Student: The target is a DOMON domain containing protein from Haemonchus contortus, possibly just one domain of it: MNYVLLLTLLVPTVVAQCSFKKGNIISIWKVKGNTLWIEFINKNITNEHWTGIAFGENMYKLEIVVAKIMNNEASLVTGHTFSYGGVKEDPMPSVEEKLLSYNSNVLKFGFTRPLGKNGPREHSLKECQKWHFMKEGDIVAGDLFSHRRATDSMNVCLKDCMWHVI
The starting design is a 77-residue minibinder: SRDEEIFKILLKEAKDLGYFAHDLYEAGKISEKESAELAKAFLEPIVLLYLKLTGKPVTKENFDKYFNKFVRMFNIV

Backbone model:
């Protein structure tokens, strides 16, 4: 019995389903237990812009996790959207930051969050949910505003991204 | 340009007023629907002021055009 063929068929399929890559944006994610791990990379973003991920179907009820670049320094911020007012940033990030670096216009961040609803958030990620990958948004007087380019969105179902607990 | 500078100033004011409407909702003083309608109502005079300050005719076409321009800045996706 040739066990090598079985191993090679399984590995590439799982990795391809738990990532997004287009242009300057690369993101990978995985689930361990009740915890979602996400890494996000923007290979070319300049000062006084923001970039990151949003969760939700309704643009007025999005939950966001983004890097905000001001004075050539990145900070990880979370928040939500609402009608006719844009984004309300959280006083403290609602996710656990694991990685944040900004060098030579390359932005990298990683975080964890629970799969279920978290505080006032409406979006459990236990079921399929629309994710948005926001390439480059404007910062005006310290506030987050519309990005300059179309957002790439996909329906993400995490069942195929589960790590087995041993 | 002067028009872009005026736009950015008024955009910040529109954001602050939308934030105020949302804070009333979060404080339990008004409904979510009332908050959305209030934020929209705050945006209307800001759009009119933009037209006047930039020398654009105050017409329904211009009002709708620039109202939508402001709204798009809040729509992050």
């Amino acid at each position: 019995m040739n066990y090598v063929l079985l191993l090679t068929l399984l590995v590439p399929t799982v990795v391809a389903q738990c990532s997004f890559k287009k242009g300057n944006i690369i993101s990978i994610w995985k689930v361990k237990g009740n915890t979602l791990w996400i890494e996000f990379i923007n290979k070319n973003i300049t000062n006084e812009h923001w970039t990151g991920i949003a969760f939700g179907e309704n643009m007025y009820k999005l939950e966001i996790v983004v890097a905000k670049i001001m004075n050539n320094e990145a900070s990880l911020v979370t928040g939500h959207t609402f009608s006719y007012g844009g984004v309300k940033e959280d006083p403290m990030p609602s996710v656990e930051e694991k990685l944040l670096s900004y060098n030579s216009n390359v932005l990298k961040f990683g975080f964890t969050r629970p799969l279920g609803k978290n505080g006032p958030r409406e979006h459990s990620l236990k079921e399929c949910q629309k994710w948005h990958f926001m390439k480059e948004g404007d910062i005006v007087a310290g506030d987050l505003f519309s990005h300059r380019r179309a957002t790439d969105s996909m329906n993400v179902c995490l069942k195929d991204c589960m790590w087995h607990v041993i | 340009s002067r028009d872009e500078e005026i736009f950015k100033i008024l955009l910040k004011e529109a954001k602050d007023l939308g934030y105020f409407a949302h804070d009333l909702y979060e404080a339990g003083k008004i409904s979510e629907k009332e908050s959305a309608e209030l934020a929209k109502a705050f945006l209307e005079p800001i759009v009119l002021l933009y037209l006047k300050l930039t020398g654009k005719p105050v017409t329904k076409e211009n009002f709708d055009k620039y109202f939508n321009k402001f709204v798009r800045m809040f729509n992050i996706v």
How does it sit?

Tutor: The binder's first helix lies across target strands bearing F82, K88 and F145, while its second and third helices meet target Y84. Its tail, ending in I76 and V77, reaches a largely hydrophobic patch around target L62 and M134. All structures and effects on binding here are computed estimates, not measurements.

Student: What happens with the swap F74G in the binder's third helix?

Tutor: F74 rests against target Y84, G85, G86 and F145. The design is predicted to bind far worse, with no reliable placement on the target. Target glycines leave room for a ring to lie close to the backbone, and removing that ring probably leaves a cavity.

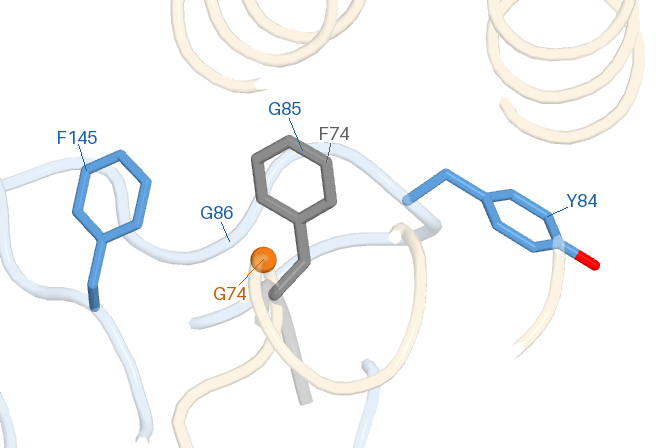
F74G near target Y84, G85, G86 and F145, with the old side chain gray, the new one orange and target residues blue. Only one of the repeated predictions is pictured each time, with dashes for its possible hydrogen bonds; the text counts only contacts that most of the models share.

Student: And its neighbor, with M73R?

Tutor: M73 touches target F145 and shares a backbone hydrogen bond with S146. Predicted binding is essentially unchanged. Arginine keeps that bond, adds another to the S146 backbone and forms a salt bridge with target D138, perhaps just offsetting the lost F145 contact. The swap is not kept.

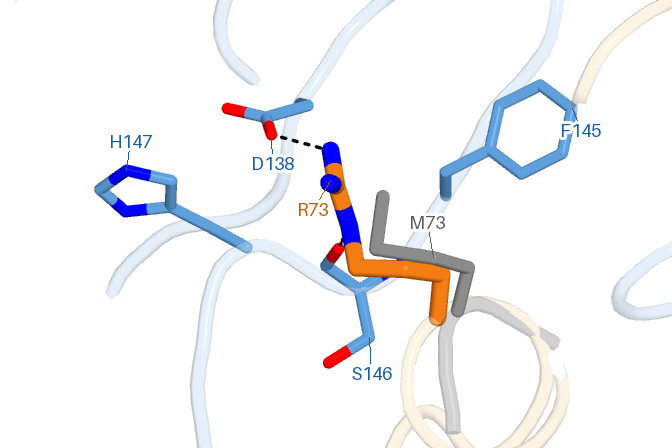
M73R beside target D138, F145, S146 and H147.

Student: What about Y19F+V71I+I76E?

Tutor: Y19, in the first helix, touches target F82 and K88; V71, in the third, meets Y84; and I76 nestles among W50, L62, T81, V87 and M134. The modelled interface deteriorates sharply, leaving no dependable pose. Burying a charge at 76 is a plausible cause, though the swaps cannot be separated.

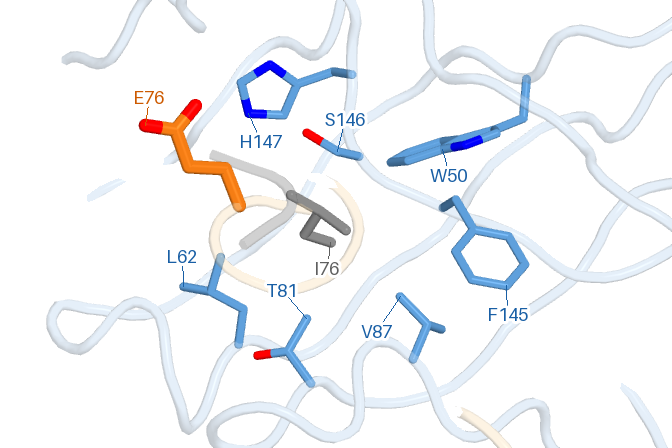
I76E with target residues including W50, L62, T81 and V87.

Student: How does M73L+I76T+V77A fare?

Tutor: Besides M73 at target F145 and I76 in its hydrophobic patch, this changes V77, which contacts target M59, L62, H132, M134 and T151. It is predicted to destabilize the complex greatly, and the binder's position becomes uncertain. Smaller tail residues would bury less nonpolar surface, although M73L may contribute.

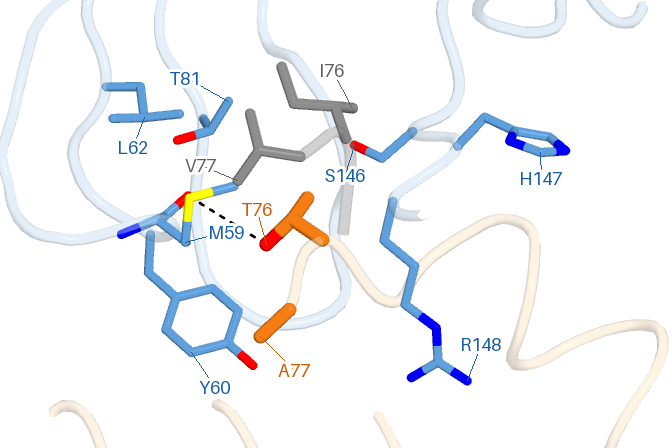
I76T+V77A near target M59, Y60, L62 and T81.

Student: What does A36D do in the second helix?

Tutor: A36 only grazes target S83 and Y84. The swap is computed to be about neutral. Aspartate leans on S83 without gaining a charged partner, suggesting a tolerant edge position. The starting design remains the running best.

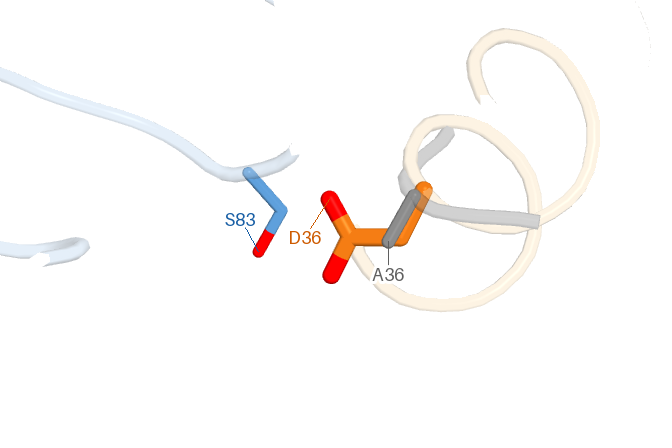
A36D next to target S83.

Student: And K12L+G18S+E26A, all in the first helix?

Tutor: K12 touches target A141 and pairs with D143, G18 skims F82, Y84 and G85, and E26 pairs with K88. The design is predicted to bind about as well as the running best, which stays. L12 lies against target V140, A141 and F145, S18 remains marginal, and A26 makes no lasting contact. Nonpolar packing may compensate for the lost salt bridges, or they may matter little.

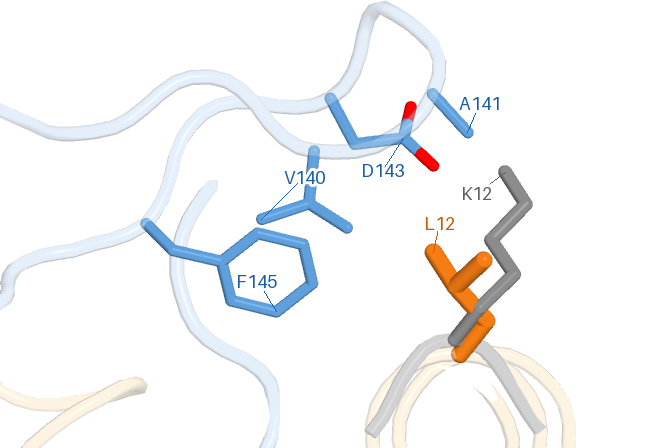
K12L among target V140, A141, D143 and F145.

Student: What about E26H+A39V+I76Y?

Tutor: E26 pairs with target K88, A39 in the second helix sits against Y84, and I76 occupies the hydrophobic patch. The combination is predicted to impair binding severely, with no trustworthy arrangement emerging. Larger side chains may crowd positions 39 and 76, but no swap is isolated.

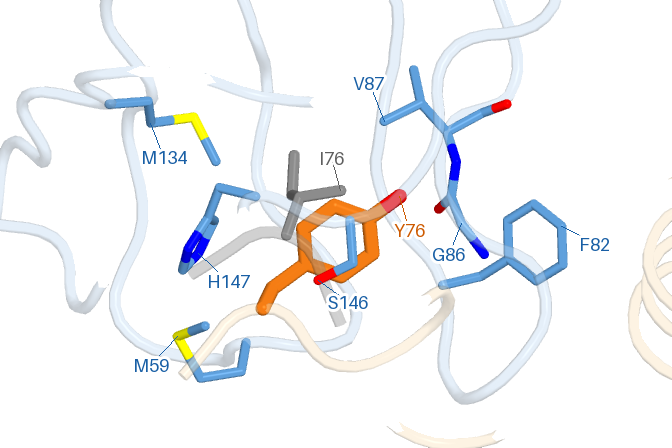
I76Y with target residues including M59, V87 and M134.

Student: And A39G?

Tutor: This removes the methyl group that presses on target Y84. The design is predicted to bind better and becomes the running best. G39 only brushes Y84, while binder N75 gains a backbone hydrogen bond to target S146. Glycine usually costs helix stability, but here the extra room may let the binder settle more comfortably around the tyrosine.

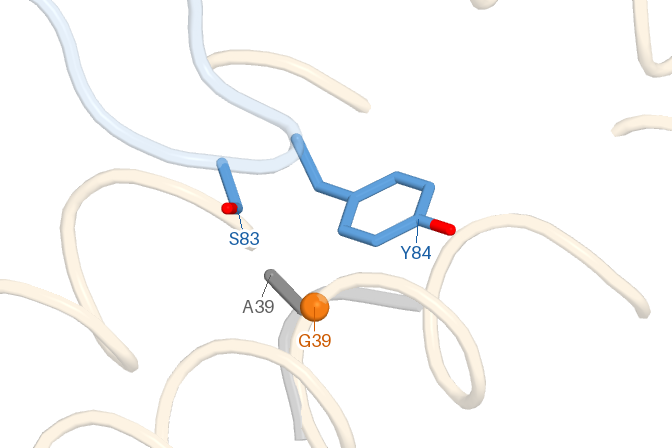
A39G beside target S83 and Y84.

Student: With G39 carried forward, what does E26Y do?

Tutor: In the running best, E26 forms salt bridges with target K88 and R121. The swap is computed to be unfavorable. Tyrosine contacts and hydrogen-bonds to target H80 instead. Since alanine was tolerated here in combination, lost charge may not be the whole explanation; the bulky ring may also fit poorly.

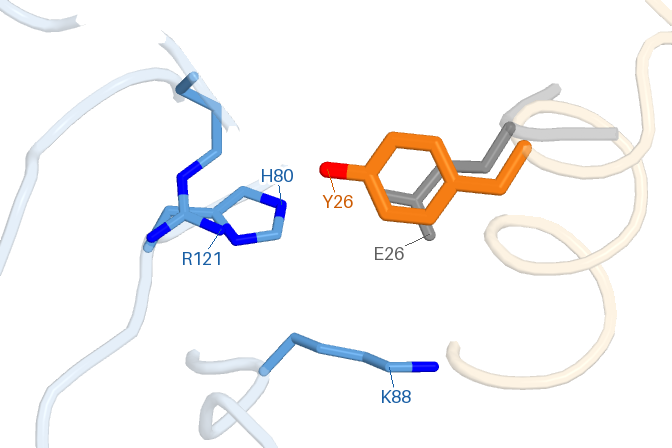
E26Y near target H80, K88 and R121.

Student: How about L11Y in the first helix?

Tutor: L11 lies against target F145. The design is predicted to bind worse. Tyrosine still reaches F145, but binder F74 loses its contact there and binder K8 leaves target V140. The ring seems to disturb the packing around it.

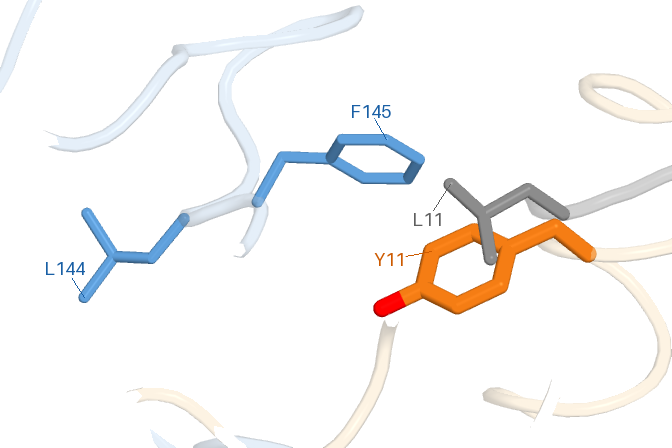
L11Y beside target L144 and F145.

Student: What happens with F74H?

Tutor: F74 spans target Y84, G85, G86 and F145. The modelled interface deteriorates greatly. Histidine keeps the glycines and F145 but loses Y84, and binder Y19 loses target V87. A smaller, more polar ring apparently cannot fill this space as phenylalanine does.

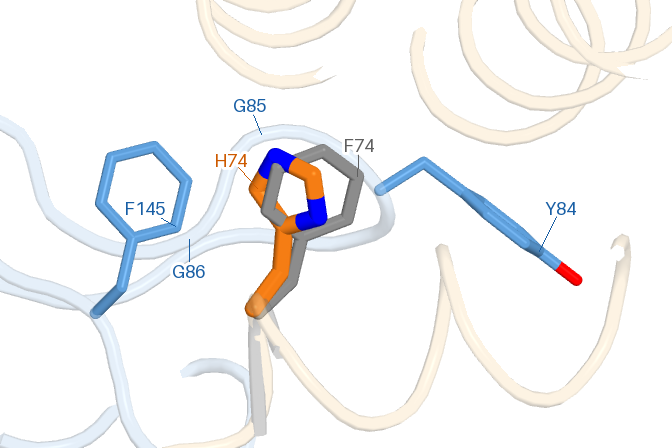
F74H among target Y84, G85, G86 and F145.

Student: And E26Q+V71T+F74L?

Tutor: E26 pairs with target K88 and R121, V71 touches Y84, and F74 covers the stretch from Y84 to G86 plus F145. This is predicted to impair binding. Q26 hydrogen-bonds to K88, and T71 still meets Y84. L74 touches Y84 and F145 and makes a backbone hydrogen bond with G86, but no longer lies over the glycines, while binder F67 loses Y84. Leucine may replace the flat ring only partly, though the other swaps could share responsibility.

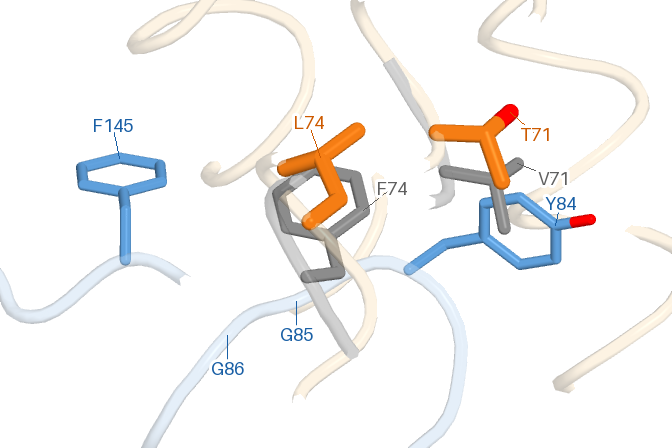
V71T+F74L near target Y84, G85, G86 and F145.

Student: What about A14D+K15E+E32V?

Tutor: In the first helix, A14 is just within reach of target Y84, and K15 lies along D143 and F145. E32, in the second, pairs with target K61. The design is computed to be highly unfavorable, and no credible pose results. New negative charges near D143 and the loss of the K61 salt bridge could both contribute.

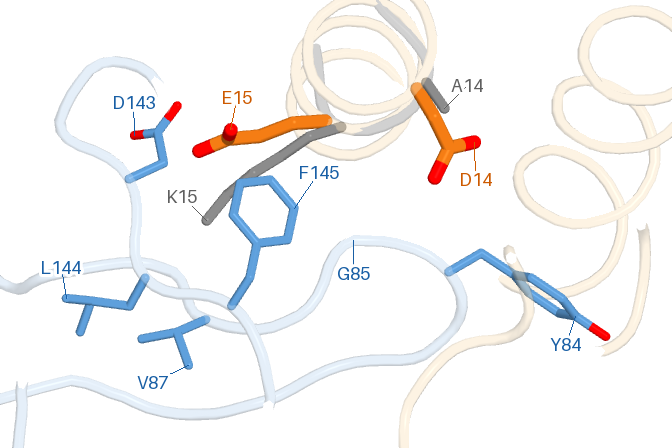
A14D+K15E laid onto the earlier design's pose, near target Y84, V87, D143 and F145.

Student: How does K8F+F74P+N75Q come out?

Tutor: K8, in the first helix, touches target V140, and F74 sits between Y84 and F145. N75, in the tail, meets M59 and hydrogen-bonds through its backbone to S146. The design is predicted to bind much worse, without a well-defined placement. Proline removes the aromatic ring and may distort the helix end, a likely cause, though not isolated here.

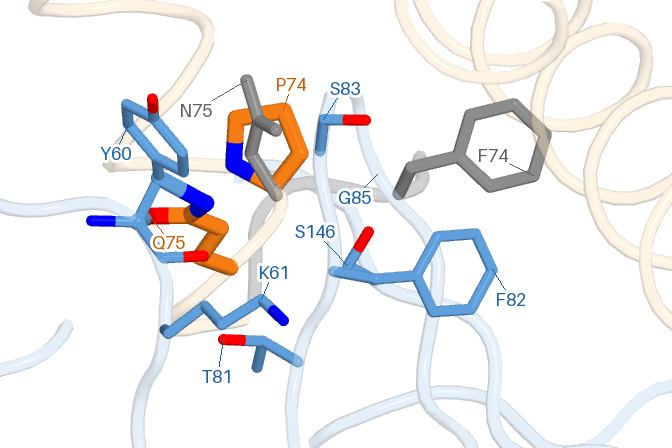
F74P+N75Q with target residues including Y60, G85 and S146.

Student: And L11H?

Tutor: L11 supplies a nonpolar contact with target F145. The swap is predicted to destabilize the complex. Histidine holds no steady target contact, binder K8 loses V140, and binder K15 takes over the D143 salt bridge from K12. Together with the tyrosine result, this suggests that leucine's aliphatic shape fits better than a ring with polar groups.

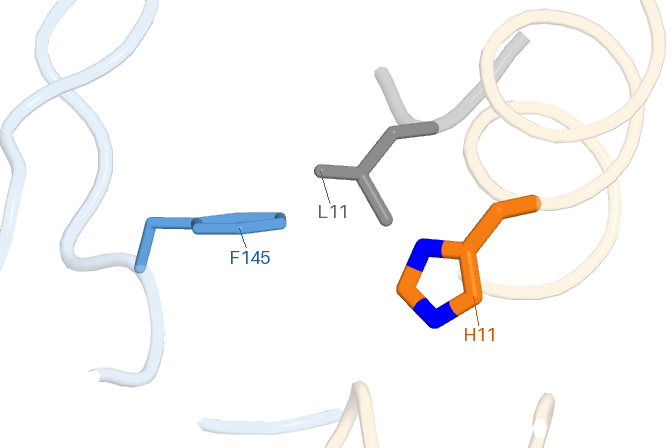
L11H beside target F145.

Student: What about Y19T+M73R+N75E?

Tutor: Y19 contacts target F82, V87 and K88 and hydrogen-bonds to the V87 backbone. M73 touches F145, N75 touches M59, and both make backbone hydrogen bonds to S146. The modelled interface improves greatly, and these swaps are kept. T19 only skims F82 and K88, while R73 pairs with target D138 and hydrogen-bonds to the S146 backbone. E75 rests against M59 and Y60 and hydrogen-bonds to Y60, and binder I76 gains a backbone hydrogen bond to target T151. The tail may be better anchored, but no single swap can take the credit; M73R alone was neutral in the starting design.

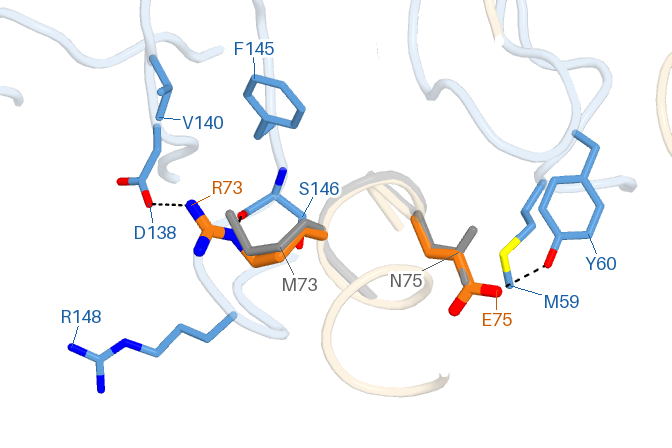
M73R+N75E with target residues including M59, Y60, D138 and S146.

Student: Which design is best overall?

Tutor: That last one, carrying Y19T+A39G+M73R+N75E. It has a confidently modelled interface and is predicted to bind far better than the start. Its sequence is: SRDEEIFKILLKEAKDLGTFAHDLYEAGKISEKESAELGKAFLEPIVLLYLKLTGKPVTKENFDKYFNKFVRRFEIV

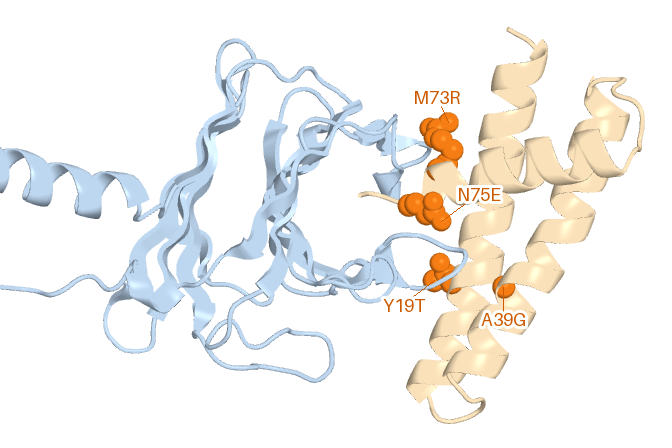
The whole final complex, with the target pale blue, the binder pale orange and side chains that differ from the start as orange spheres.

Student: So what does this target want from a binder?

Tutor: The predictions favor phenylalanine at binder position 74, over target G85 and G86 between Y84 and F145, and leucine at 11 against F145. They favor glycine over alanine at 39, leaving room for Y84. Isoleucine at 76 and valine at 77 appear to suit the hydrophobic patch around target L62 and M134, though they were changed only in combinations.

Around that core, the predictions favor threonine at 19, arginine at 73 and glutamate at 75 as a set, with the latter two reaching target D138 and Y60. Positions 12, 18 and 36 look more forgiving. The predictions argue against smaller or polar residues at 74, tyrosine or histidine at 11, and tyrosine in place of glutamate at 26. More tentatively, they discourage adding acidic residues near target D143 and putting charged, smaller or bulkier side chains at 76.